Biochemist: Which surface of the ribosomal silencing factor RsfS, from Bacteroidota, does this 64-residue minibinder cover?

The target is: MTAEELCKVIVKGMEDKKASNIVLMDLRDIFSTMTDFFVICSATSDTQVDGISNAIEEEVYKTNKERPWMSEGKNTRQWVLLDYANVVVHIFLKDTREFYQLEELWGDAKITKIESQ

The starting binder is: SRPKRAVFILEMLVALARNRLRHLEEEGAPEGEIQEARDEVEKLEEKLRKAQQEVREEEAAAAQ

This is the structural model for those sequences.
Amino acid sequence: MTAEELCKVIVKGMEDKKASNIVLMDLRDIFSTMTDFFVICSATSDTQVDGISNAIEEEVYKTNKERPWMSEGKNTRQWVLLDYANVVVHIFLKDTREFYQLEELWGDAKITKIESQ
Amino acid sequence: SRPKRAVFILEMLVALARNRLRHLEEEGAPEGEIQEARDEVEKLEEKLRKAQQEVREEEAAAAQ
Repeated sequence: MTAEELCKVIVKGMEDKKASNIVLMDLRDIFSTMTDFFVICSATSDTQVDGISNAIEEEVYKTNKERPWMSEGKNTRQWVLLDYANVVVHIFLKDTREFYQLEELWGDAKITKIESQ
Repeated sequence: SRPKRAVFILEMLVALARNRLRHLEEEGAPEGEIQEARDEVEKLEEKLRKAQQEVREEEAAAAQ
């Protein structure tokens, strides 16, 4: 499964759990050997952060039997990272996201906002 | 390698946590919130140091 296809599966999991502000960051010109994309979203509660994380893991496993190489932040649910190697997922509690400013740190990335229909 | 991947991920997490701390300080957030952000940075930096040590040990073993 390509990195772009994996992003679509991840976004489906995010949308199924009503994640907001879904953003794709193309990092291939920045981290060419380490990762290809970040997929980022916001949640309104720690319960929703957990629900989005679980939905992503279920959709990816169902599709290609992959589990995250690494995950971080599941105990606090303020900011959860799921590492799928060529795609890294970031799930932020909405109020916390504005202080991290992930896009500022990698401002050379190509950014695509994923619009919900 | 798994230790090298962990270093990449933890470096990213440390950078983001430091960015949050800086923004909270610039905004004049309550000291308790700033201290929580400092604690997060320290925790992640500890994890990073441990991951970096694992990489050094892996490299040393491969060189023997």

Structural biologist: Its first helix lies across target strands bearing Trp69, Met70, Trp79, Leu81 and Asp83, between the loop around Met34 and a helical patch containing Phe99 and Tyr100. Its second helix adds a little polar contact. Every structure and outcome here is computed, not measured.

Biochemist: What does E40M, in the second helix, do?

Structural biologist: The modelled interface deteriorates sharply. Binder Glu40 hydrogen-bonds to target Tyr100, and methionine is a poor substitute for a carboxylate in that role. That may contribute, but the variant cannot be placed reliably, so its contacts are unknown.

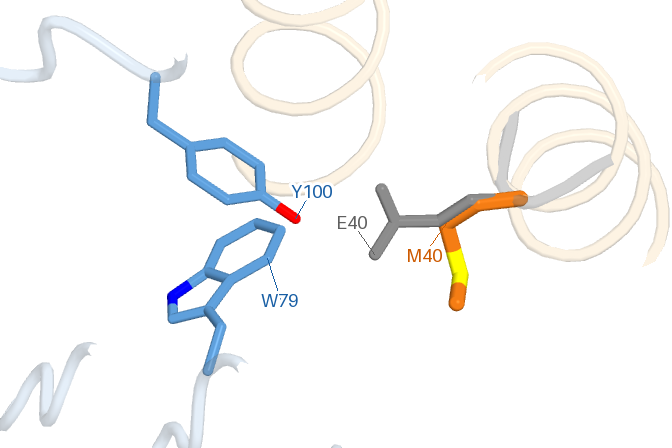
E40M is overlaid on the earlier pose beside target Trp79 and Tyr100, with the old side chain gray, the new one orange and target residues blue. These views use one predicted model apiece and draw its polar contacts as dashes; a bond that most other predictions lack is treated as absent in the text.

Biochemist: And N19P, in the first helix?

Structural biologist: It is expected to be a weaker binder than the start. Binder Asn19 hydrogen-bonds to the target's Tyr100 backbone and Glu104, and rests against Leu105. Proline cannot donate those bonds and probably distorts the helix, though no dependable pose shows this.

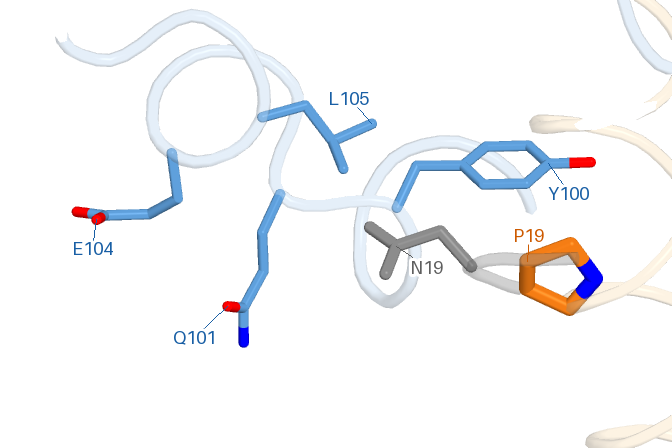
N19P is shown with target Tyr100, Gln101, Glu104 and Leu105.

Biochemist: How does R5K fare, early in that helix?

Structural biologist: It is far inferior by the score. Binder Arg5 hydrogen-bonds to the target backbone at Met34 and Ala85, lies against Trp69 and Ala85, and forms a salt bridge with Asp83. With lysine the docking becomes uncertain, suggesting that positive charge alone is insufficient.

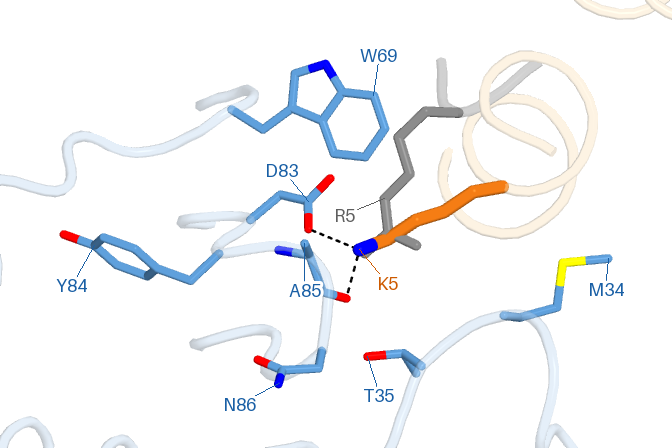
R5K is shown near target Met34, Trp69, Asp83 and Ala85.

Biochemist: What about R5V?

Structural biologist: We expect a much weaker binder, again without a trustworthy pose. Valine is short and nonpolar, so it presumably leaves arginine's polar partners unsatisfied. The start remains the running best.

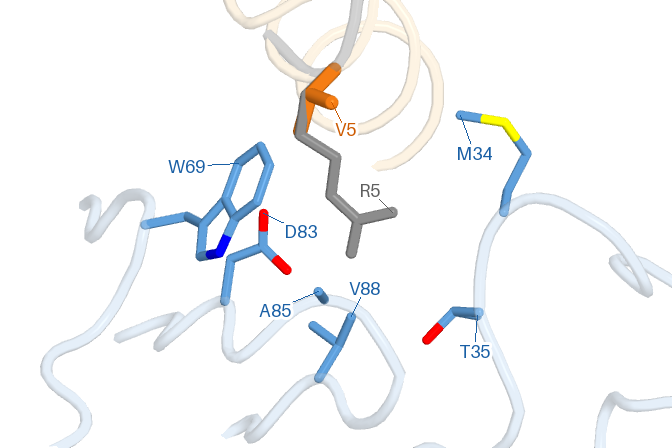
R5V is overlaid on the earlier pose near target Met34, Trp69, Asp83 and Val88.

Biochemist: Further along the helix, what comes of R20Y?

Structural biologist: The modelled interface improves, making this the running best. Binder Arg20 lies against target Phe99 and Tyr100; tyrosine keeps both and adds Thr96. Its ring probably suits that aromatic patch better than a flexible, charged chain. Elsewhere, binder Ile9 gains target Val88, while binder Asn19 trades target Glu104 and Leu105 for packing against Tyr100.

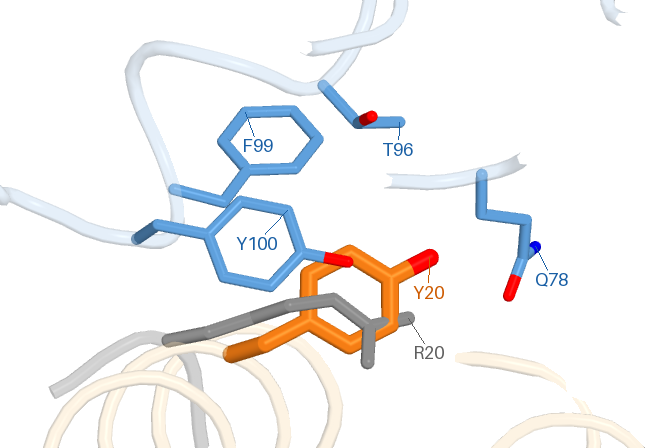
R20Y is shown with target Gln78, Thr96, Phe99 and Tyr100.

Biochemist: With that carried forward, what does R5F give?

Structural biologist: A design far inferior by the score, with no reliable placement. Phenylalanine offers a flat surface, but cannot replace binder Arg5's hydrogen bonds or its salt bridge to target Asp83, which is the likely problem.

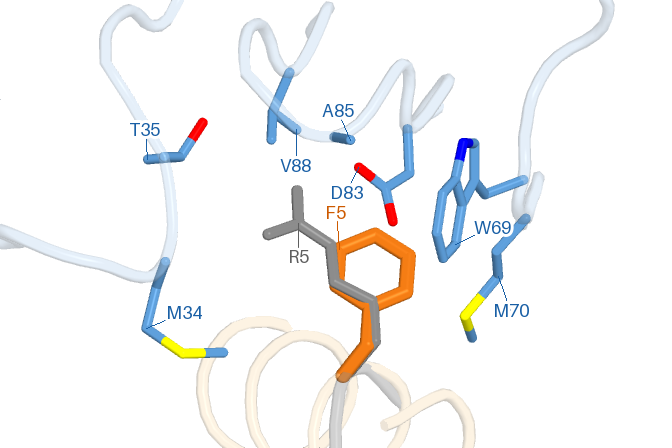
R5F is overlaid on the earlier pose near target Met34, Trp69, Asp83 and Ala85.

Biochemist: And N19M+H23D together?

Structural biologist: The modelled interface deteriorates greatly. Methionine cannot reproduce binder Asn19's bond to the target Tyr100 backbone, and aspartate puts a charge where binder His23 meets target Phe99. With both changed and the pose unresolved, neither swap can take the blame alone.

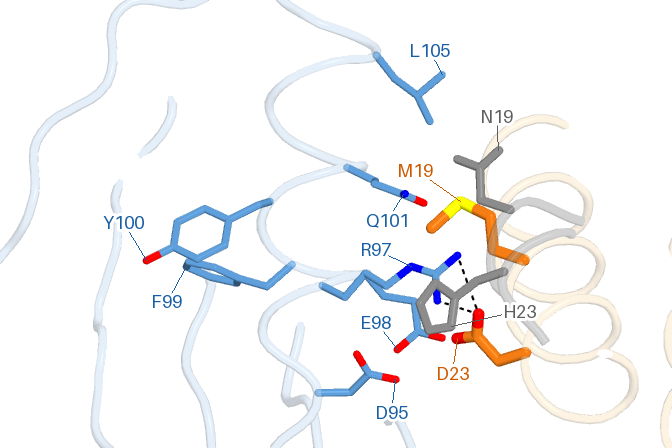
N19M+H23D is shown near target Glu98, Phe99, Tyr100 and Gln101.

Biochemist: What happens with F8P?

Structural biologist: It is expected to be a much weaker binder. Binder Phe8 covers the target loop at Phe31, Met34 and Thr35. Proline removes the aromatic ring and may disturb the first helix, but the prediction is too unsure to assign new contacts.

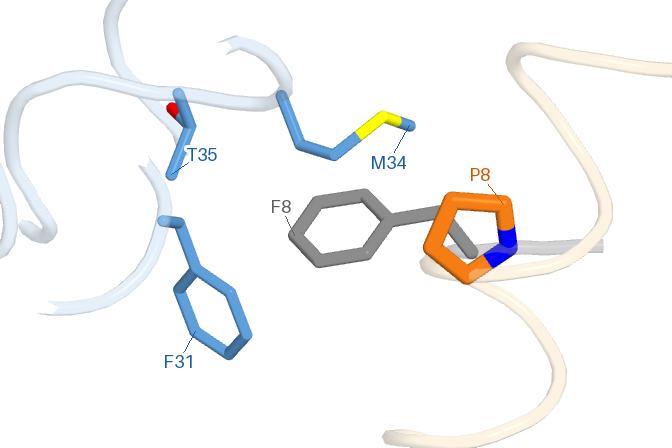
F8P is overlaid on the earlier pose beside target Phe31, Met34 and Thr35.

Biochemist: How does R5H compare with the running best?

Structural biologist: It is far superior by the score and is carried forward. Histidine keeps the hydrogen bond to the target Met34 backbone, loses the one to Ala85, and replaces the Asp83 salt bridge with a hydrogen bond. It also nestles against target Trp69, Asp83 and Ala85. The site seems to favor a flat group that can hydrogen-bond: arginine and histidine both qualify, whereas lysine, valine and phenylalanine do not. Histidine's compactness may give it the advantage.

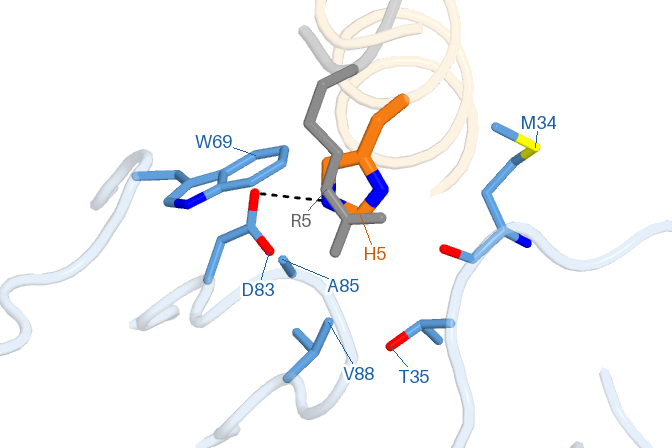
R5H is shown with target Met34, Trp69, Asp83 and Ala85.

Biochemist: What about L16G+L44Y, one swap in each helix?

Structural biologist: The modelled interface improves, and both join the running best. Binder Leu16 sits against target Trp79, Tyr100, Leu102 and Leu105, while glycine only grazes the first three. Binder Leu44 hardly reaches target Glu72, while tyrosine packs against it. Binder Met12 also gains target Trp79. The new packing may outweigh the loss, but neither swap is isolated, so this does not show that glycine helps.

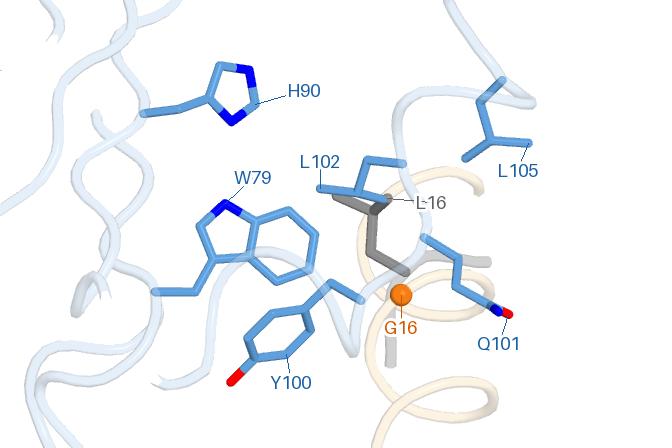
L16G is shown near target Trp79, Tyr100, Leu102 and Leu105.

Biochemist: And L13P, midway along the first helix?

Structural biologist: A weaker binder is expected. Binder Leu13 fits against target Glu72, Trp79 and Leu81; proline merely brushes the latter two. Binder Tyr20 also loses target Gln78 and Thr96, suggesting a disturbance that travels along the helix.

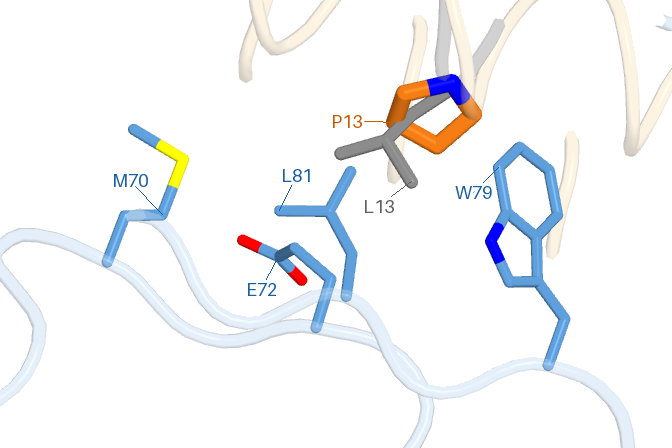
L13P is shown with target Met70, Glu72, Trp79 and Leu81.

Biochemist: How does the round with A6R+N19V go?

Structural biologist: That pair is inferior by the score. Binder position 6 only skims target Met70 with either side chain. Valine at 19 still meets target Tyr100 and Gln101 but loses the backbone hydrogen bond, and binder Glu40 loses a bond to target Asn75. Valine's poor fit to helices could matter, though the arginine cannot be excluded.

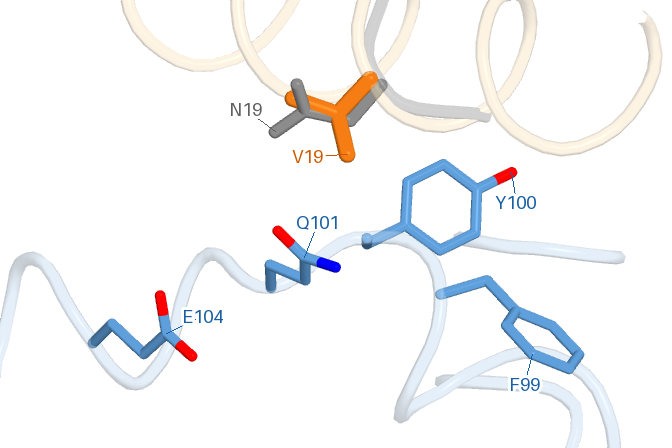
N19V is shown with target Phe99, Tyr100, Gln101 and Glu104.

Biochemist: What does E40T do?

Structural biologist: The modelled interface holds about level, so the running best stays. Threonine gives up binder Glu40's bond to target Asn75 and finds no lasting partner, so that bond looks dispensable. Methionine's large penalty arises in the starting design, where Glu40 bonds to target Tyr100 instead; either the setting or the side chain could explain the difference.

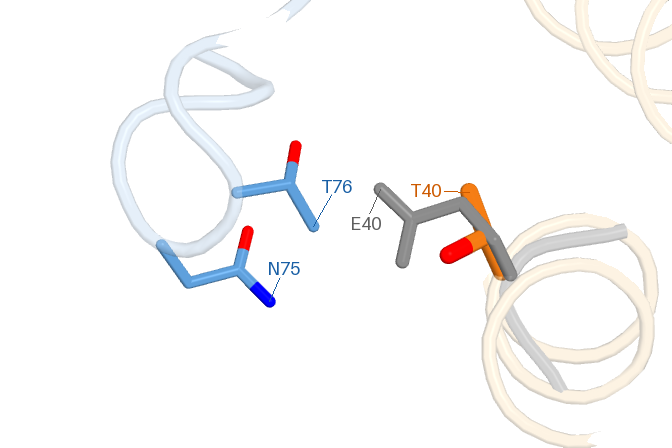
E40T is shown beside target Asn75 and Thr76.

Biochemist: Back in the first helix, what about A17H?

Structural biologist: It is expected to be a stronger binder and becomes the running best. Binder Ala17 scarcely reaches target Trp79 and Tyr100, whereas histidine packs against both, perhaps using room beside binder Gly16. Binder Tyr20 also gains a backbone-to-backbone hydrogen bond with target Phe99.

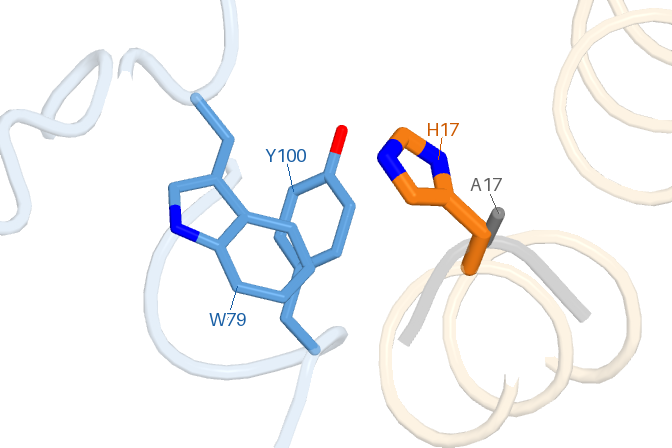
A17H is shown with target Trp79 and Tyr100.

Biochemist: And F8P on this background?

Structural biologist: It is about equal by the score, and is not kept. Binder Phe8 here touches target Thr33, Met34, Thr35, Phe38 and Trp106, while proline retains only Met34. The contacts do not explain this tolerance. Perhaps the intervening swaps anchor the binder enough to absorb a previously costly change.

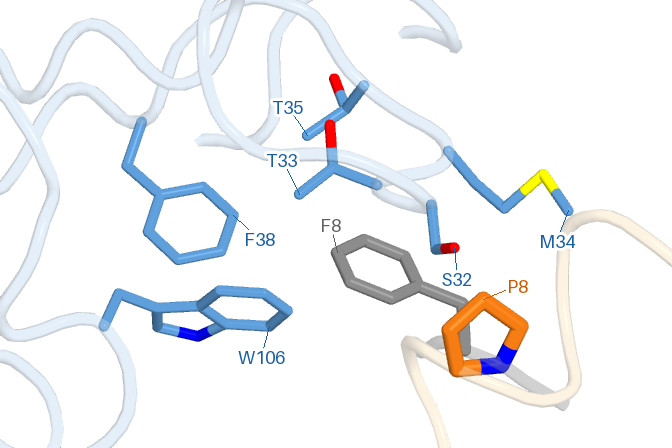
F8P is shown near target Thr33, Met34, Thr35, Phe38 and Trp106.

Biochemist: What comes of N19A?

Structural biologist: Predicted binding is essentially unchanged, and binder Asn19 stays. Alanine keeps the packing against target Tyr100 and Gln101 without the backbone hydrogen bond. Losing that bond is therefore unlikely to explain A6R+N19V by itself; alanine's comfort in a helix may distinguish it from valine and proline.

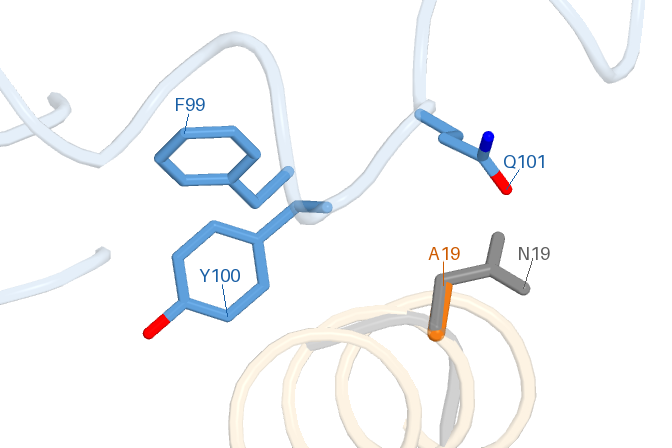
N19A is shown with target Phe99, Tyr100 and Gln101.

Biochemist: And R2K, near the binder's amino terminus?

Structural biologist: The modelled interface is much the same, so binder Arg2 remains. Both side chains lean on target Trp69, a job that either long, positively charged residue apparently can do.

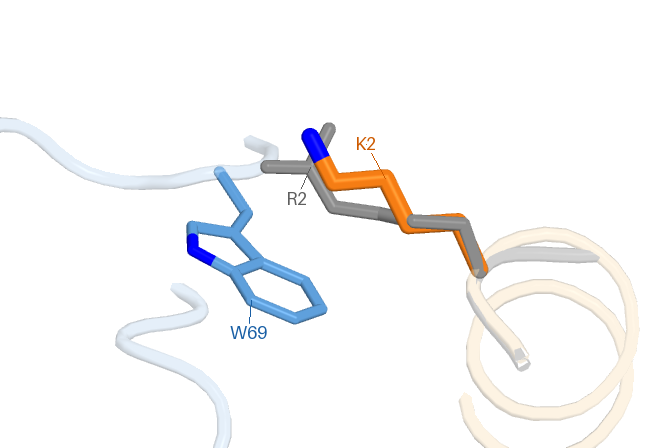
R2K is shown beside target Trp69.

Biochemist: Which design is best overall?

Structural biologist: The one carrying R5H+L16G+A17H+R20Y+L44Y. It is expected to be a much stronger binder than the start, and its interface is confidently predicted.

Its sequence is: SRPKHAVFILEMLVAGHRNYLRHLEEEGAPEGEIQEARDEVEKYEEKLRKAQQEVREEEAAAAQ

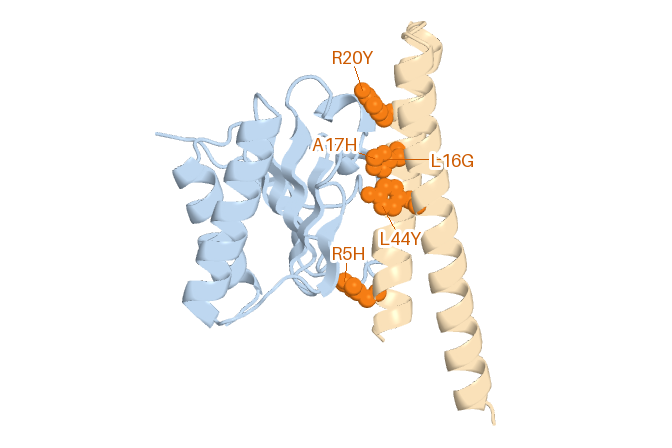
The whole complex shows the target in pale blue and the binder in pale orange, with side chains that differ from the start as orange spheres.

Biochemist: So what does this target want from a binder?

Structural biologist: The predictions favor a first helix with a flat, hydrogen-bonding side chain at position 5, preferably histidine, facing target Asp83 and the Met34 backbone. Nonpolar binder Ile9, Met12 and Leu13 cover the target's strands, while Phe8 meets the neighboring loop. Rings are favored further along: binder His17 against target Trp79 and Tyr100, and binder Tyr20 against target Thr96, Phe99 and Tyr100. From the second helix, Tyr44 and Lys47 engage target Glu72, although the tyrosine's benefit is seen only together with binder Gly16.

The predictions disfavor lysine, valine or phenylalanine at binder position 5, proline at 13 or 19, and the pairs N19M+H23D and A6R+N19V. Methionine at 40 and proline at 8 are very costly in early backgrounds. Later designs tolerate F8P, E40T, N19A and R2K individually, but the two outcomes for F8P show that such tolerance can depend on the rest of the binder.